Engineer: The target is an antibiotic biosynthesis monooxygenase family protein from Desulfobacterales, possibly one domain of it: MAMYVKMVFLKLKENNIIKFQDTYVKEVIPLVTSHKGNRFTHLLLDRDNDNEAISITAWDKKKDFEAYLNSGDFKKTSDKYSSMYIEPPIEKSYEVVASSDPLIIRIF

The starting binder is a nanobody, numbered sequentially along its chain: QVQLVESGGGLVRTGGSLRLSCAASGSISSFFDYKWYRQAPGLQREWIATITFTGSTWYASSVEGRFTGSRENEETVYLYLNNLEPEDTAVYYCEVSDWISGESYWGQGTQVTVSS

A model of the two together, with the target as the first chain:
Amino acid sequence: MAMYVKMVFLKLKENNIIKFQDTYVKEVIPLVTSHKGNRFTHLLLDRDNDNEAISITAWDKKKDFEAYLNSGDFKKTSDKYSSMYIEPPIEKSYEVVASSDPLIIRIF
Amino acid sequence: QVQLVESGGGLVRTGGSLRLSCAASGSISSFFDYKWYRQAPGLQREWIATITFTGSTWYASSVEGRFTGSRENEETVYLYLNNLEPEDTAVYYCEVSDWISGESYWGQGTQVTVSS
């Protein structure tokens, strides 16, 4: 089963970029990476549009992401951050089908 | 599978009000985000409101202050349209996005017509 990736596209209020990054490092990364099957958790900032970001989480299996969602942790952190956004987050789901890293496409 | 049905559209005079509803059936999730769009003849579809699974509400600037979204439960949301103008005439669509499945579903739309 290919690695499951969730991307969350964010538009932040002007004065919240640095605060959001700090919160992400201090709260989101430790919380999400403590969940079974989380492979990595990254925040990307758009170089051309400095109020835009992408939160990327990658999981061994889709059901690991579903367990994280059903744990209540995602809803609780989402409530905390909602005041920092200009618009609601947009999410998209991906499966890794090609990679320069053979361990990501894993065949044992 | 999820089916969405919008209702509550109709003909109303300028300054009038309507309540639209969006009802989901099938495989209901606790992580549905409901979104409202509208499309006037000859124009592109316009996002107008989102009601997230946490209950927070978001509005396009074109309708903020006049339209109010609310969530009755996980399968039903409303959009209250107040102080309607002829420019609000459009087909109004509901979309749901499910964070669990990663799937999105659309309704068929409900017509709102605002007369002078």

Where does it sit?

Analyst: All structures and outcomes here are computed predictions, untested by experiment. The site spans target helices, strands and a loop from Y85 to P89. The binder's W58, in CDR2, lies along that loop, while its W47 and T50 meet target P88. Binder F31, F53, T54 and I100 rest against the helices, and W99, in CDR3, reaches target V8, F74 and E91.

Engineer: Characterise the first round, F53I with I100T.

Analyst: Predicted binding is greatly impaired. In the parent, meaning the best design so far, F53 lies against target F74 and K75, and I100 against target E66 and L69. The variant has no reliable placement. Both mutations remove nonpolar surface, a plausible cause, but their effects can't be separated.

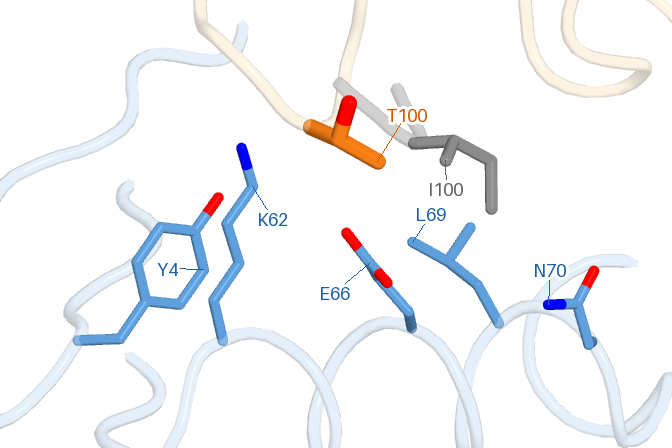
I100T overlaid on the parent's pose, with the old side chain gray, the new one orange, and target residues including E66 and L69 blue. Here and below, any dashes link polar atoms that lie close in one sampled model; the discussion ignores those that don't recur across predictions.

Engineer: Is T50R with W58Y a favourable change?

Analyst: No, it is predicted to be strongly unfavourable. Both original residues touch target P88, with W58 also covering target S82 and Y85 through E87. No dependable pose remains. Arginine may crowd the loop, or tyrosine may fit it poorly.

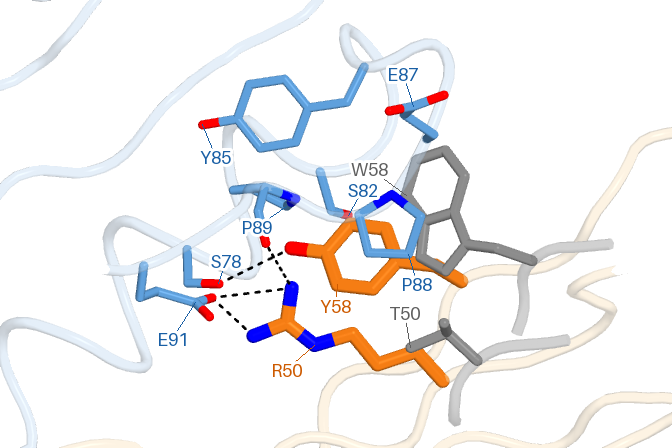
W58Y and T50R near target Y85, E87 and P88.

Engineer: Does the F31I, W99D variant hold on as well as the parent?

Analyst: No, its expected hold is far weaker, and its position is uncertain. Binder F31 normally leans on target L69, and W99 on target V8, F74 and E91. Aspartate would bring a negative charge near both hydrophobic residues and a glutamate, probably a poor match.

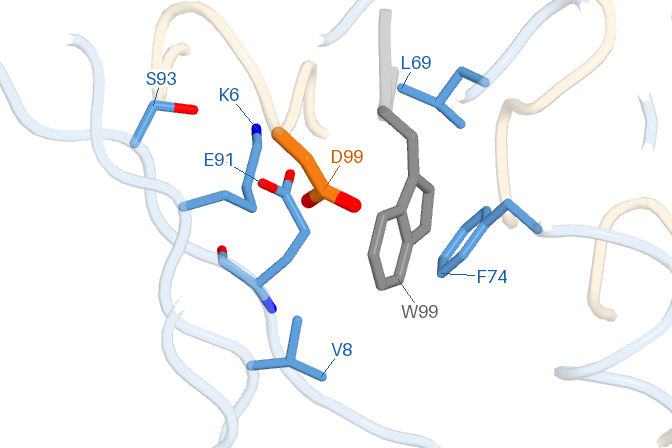
W99D overlaid on the parent's pose, by target V8, F74 and E91.

Engineer: What is the outcome of W99M with S101Y?

Analyst: Much poorer modelled binding, with no settled pose. Methionine is nonpolar but may not replace a broad ring against target V8 and F74. Binder S101 has a backbone hydrogen bond to target K62, which a bulky tyrosine could disturb by shifting CDR3.

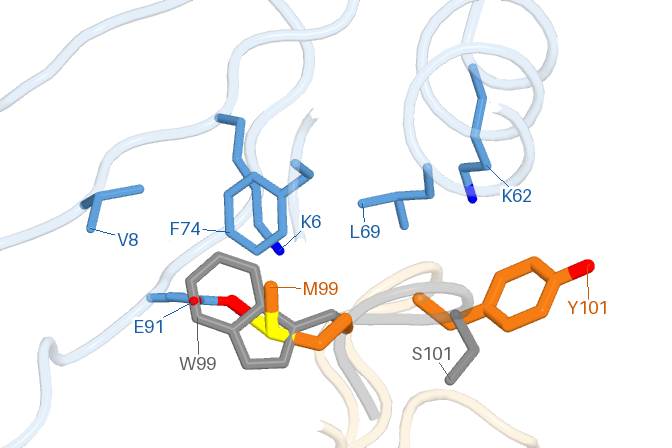
W99M and S101Y with target V8, K62 and F74.

Engineer: Would F31V with W58Q favour binding?

Analyst: No, the prediction is very unfavourable. The pair removes the rings that meet target L69 and the loop around P88. New contacts can't be trusted, so lost aromatic packing is only an inference. The starting design remains the parent.

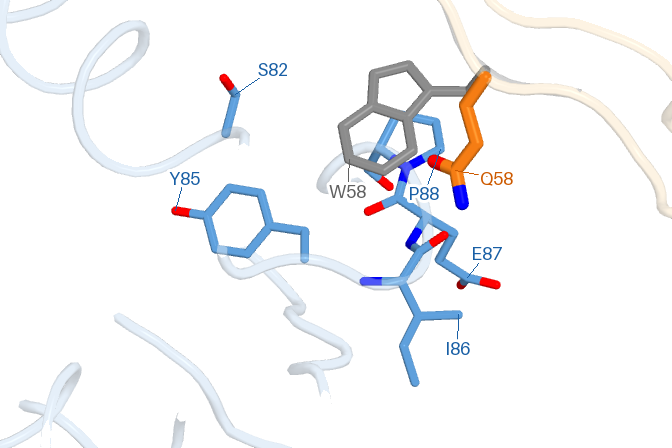
W58Q overlaid on the parent's pose, along target Y85 to P88.

Engineer: With S56A and W58F, does the binder keep its grip?

Analyst: Yes, and its predicted grip is better, so this becomes the parent. S56 has no consistent contact, whereas A56 grazes target S82. F58 gives up S82 but still covers target Y85 through P88. A smaller, nonpolar ring appears adequate for this loop, though the gain could come from either mutation.

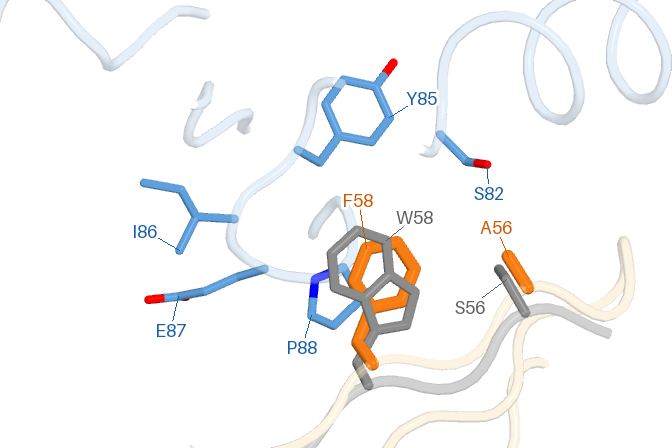
W58F and S56A beside target S82 and Y85 to P88.

Engineer: Characterise F31M with T54R.

Analyst: Computed binding falls sharply, and no clear pose emerges. In this parent, F31 touches target L69 and T54 sits against target S78 and D79. Arginine might seem a natural partner for that aspartate, but it may be too long for the space. Losing the binder's ring at 31 could also matter.

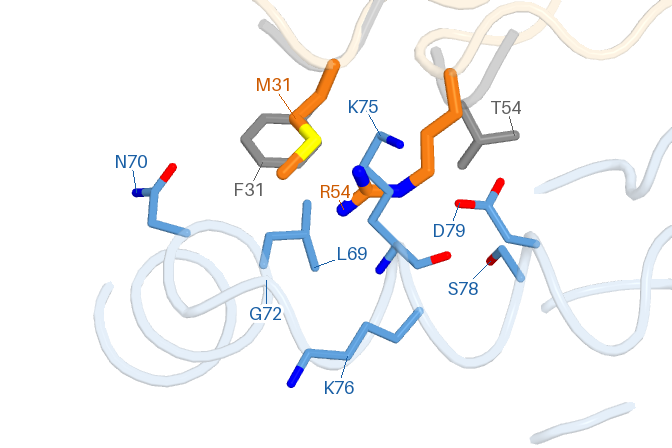
T54R and F31M overlaid on the parent's pose, near target L69, S78 and D79.

Engineer: Is T54A with S97N favourable?

Analyst: No, markedly unfavourable in the prediction, with the placement unresolved. Alanine trims the side chain that meets target S78 and D79, perhaps loosening the fit. Binder S97 has no regular target partner, so contacts don't explain any effect there.

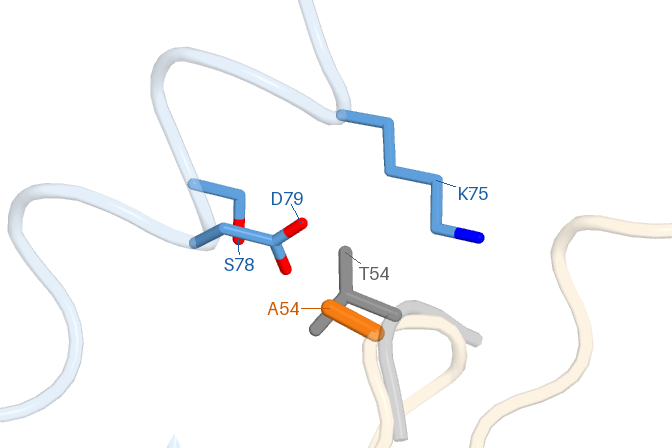
T54A beside target K75, S78 and D79.

Engineer: Does the S30A, T52I variant hold on as well as before?

Analyst: Yes, it is modelled to hold on better, and both mutations carry forward. T52 makes no lasting contact, but I52 rests on target P89. Replacing a hydroxyl with more hydrocarbon plausibly suits the proline ring. Binder position 30 has no stable contact before or after, though an indirect contribution remains possible.

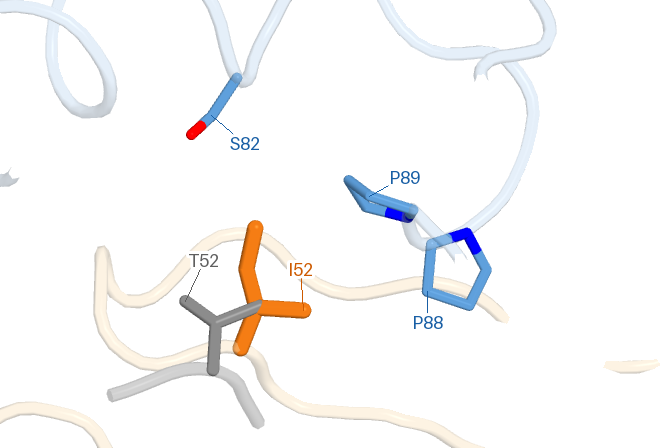
T52I with target S82, P88 and P89.

Engineer: How does binding fare with W99R and I100Q?

Analyst: It is predicted to be severely impaired. The parent's W99 now touches target V8, F74, P89 and E91, and its I100 touches target L69. The variant can't be placed with confidence. Arginine could in principle pair with the glutamate, but two polar replacements probably sacrifice too much hydrophobic contact.

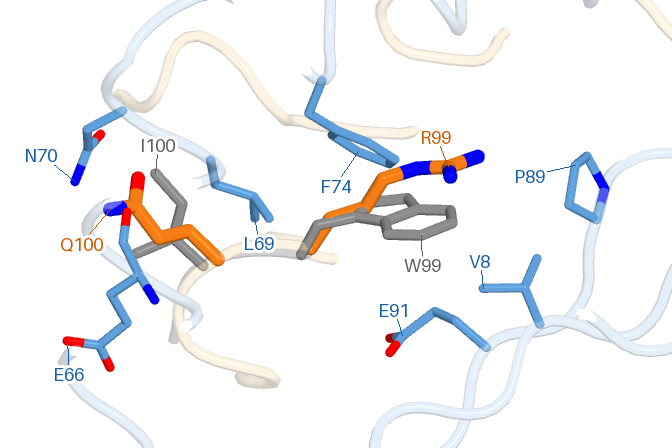
W99R and I100Q overlaid on the parent's pose, by target V8, L69, F74 and E91.

Engineer: Does F58W with G102S count as favourable?

Analyst: Yes, the prediction is favourable, making this the new parent. The restored tryptophan keeps target Y85, E87 and P88, trades I86 for S82 and P89, and hydrogen bonds to the Y85 backbone. Its ring NH is a donor that phenylalanine lacks. Where binder G102 has no persistent contact, S102 hydrogen bonds to target K6, E91 and S93, so a small hydroxyl seems well suited to these polar strand residues. Either mutation, or both, may supply the gain.

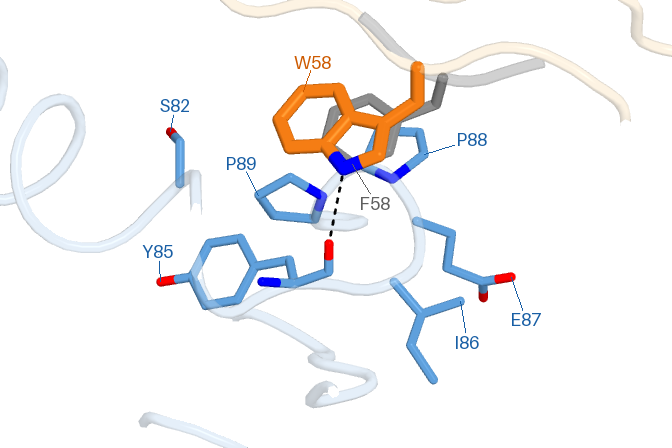
F58W against target S82, Y85, P88 and P89.

Engineer: Is the hold maintained with I52L and W58R?

Analyst: No, the computed hold is far weaker, without a credible pose. In this parent, I52 only brushes target S82 and P88, while W58 spreads along the loop. Exchanging that rigid ring for a flexible, charged chain is the likelier problem, although leucine's different branching may contribute.

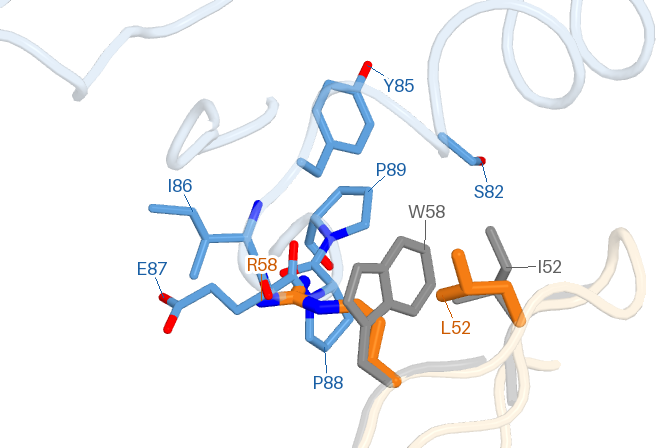
W58R and I52L overlaid on the parent's pose, near target S82, Y85 and P88.

Engineer: Describe the outcome of W99Q with S102M.

Analyst: Expected binding drops steeply, and the pose is undetermined. The parent's W99 contacts target V8, F74 and E91 and has a backbone hydrogen bond to target K6. Glutamine could keep a backbone bond but offers much less packing surface. Methionine lacks the hydroxyl that binder S102 presents to target K6, E91 and S93, so both changes may weaken the attachment to the strands.

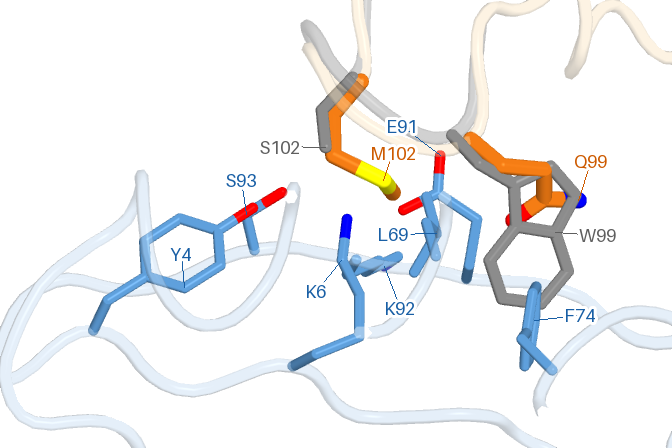
W99Q and S102M overlaid on the parent's pose, by target K6, F74, E91 and S93.

Engineer: Is W58R favourable when paired with I100K?

Analyst: No, it is modelled as highly unfavourable, with no trustworthy arrangement. Binder I100 lies against target E66 and has a backbone hydrogen bond to target K62. Lysine might attract the first yet repel the second. The binder also loses its ring along the target loop, which may suffice to explain the result.

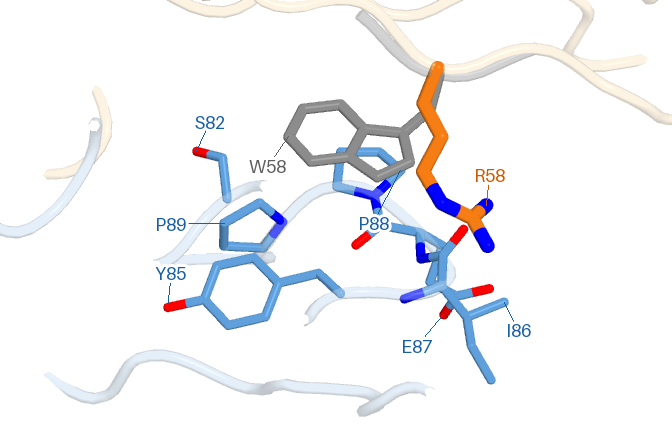
W58R overlaid on the parent's pose, along target Y85 to P89.

Engineer: Does the F53V, I100Y variant hold on as firmly as the parent?

Analyst: No, it is predicted to hold far less well, and its contacts can't be assigned. Valine may be too short to reach target F74 and K75 as binder F53 does. Tyrosine may be too bulky beside target K62 and E66.

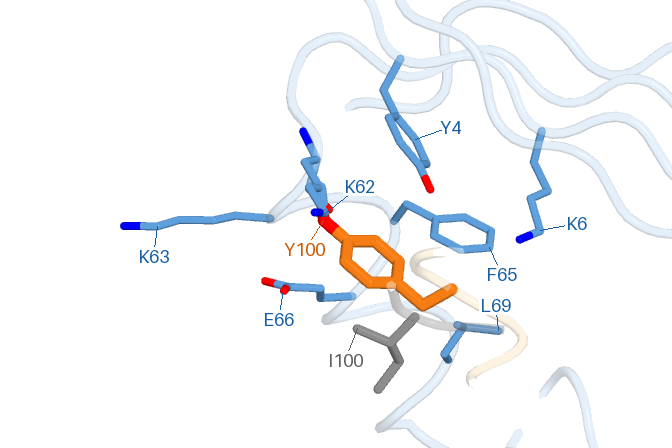
I100Y among target K62, F65, E66 and L69.

Engineer: Characterise T54S with W58F.

Analyst: Predicted binding is impaired, though a pose survives. T54 packs against target K75 and D79, whereas S54 hydrogen bonds to D79 instead. F58 regains target I86 but loses S82, P89 and the Y85 backbone bond, while binder W99 picks up P89. The new contacts apparently don't repay the losses. W58F also appears in an improving round, so its effect may depend on the accompanying changes.

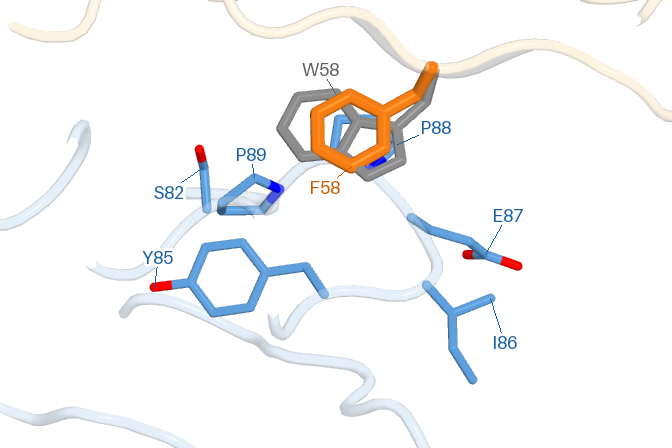
W58F beside target S82, Y85, I86 and P89.

Engineer: Is F53H with D98Y a favourable pair?

Analyst: No, it is computed to be very unfavourable, leaving no convincing pose. Histidine keeps a ring, but a smaller, more polar one that may suit target F74 and K75 less well. Binder D98 only skims target E91, so contacts say little about tyrosine there.

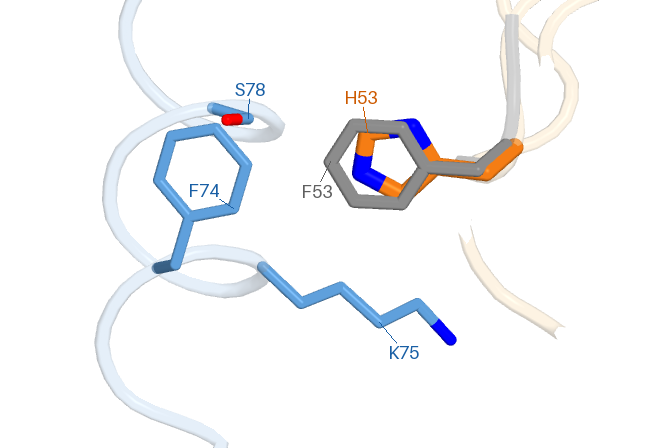
F53H overlaid on the parent's pose, near target F74, K75 and S78.

Engineer: Which design is best overall?

Analyst: The one from round eleven, carrying S30A, T52I, S56A and G102S, with tryptophan back at 58. It is predicted to be far better than the start, with moderate confidence in its interface. Its sequence is: QVQLVESGGGLVRTGGSLRLSCAASGSISAFFDYKWYRQAPGLQREWIATIIFTGATWYASSVEGRFTGSRENEETVYLYLNNLEPEDTAVYYCEVSDWISSESYWGQGTQVTVSS

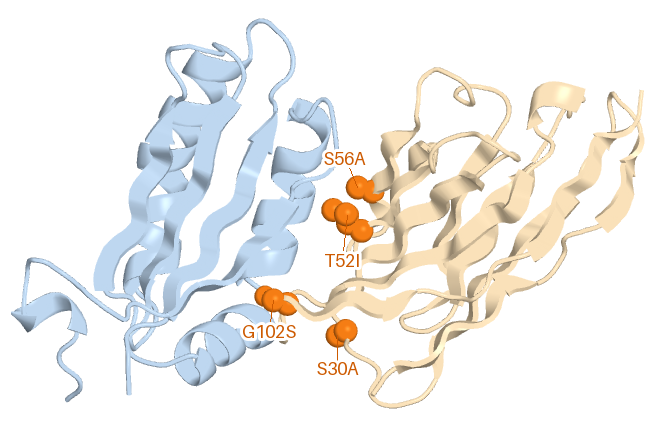
The final complex, with the target pale blue, the binder pale orange, and side chains that differ from the start as orange spheres.

Engineer: What does this target want from a binder?

Analyst: The predictions favour aromatic packing with small polar residues alongside. Binder position 58 suits tryptophan or phenylalanine along the target's Y85 to P89 loop, with tryptophan adding a hydrogen bond and binder W47 and T50 supporting it at target P88. Binder W99 covers target V8, F74 and E91, and every variant replacing it fares far worse. Against the helices, the favoured binder keeps phenylalanines at 31 and 53, threonine at 54 and isoleucine at 100. Gains accompany alanine at 56 and isoleucine at 52 near the loop, and serine at 102 facing target K6, E91 and S93.

The predictions argue against stripping those rings or putting long, charged side chains at packing positions, even near an opposite charge. Because every round changes two residues, these preferences for individual positions remain inferences.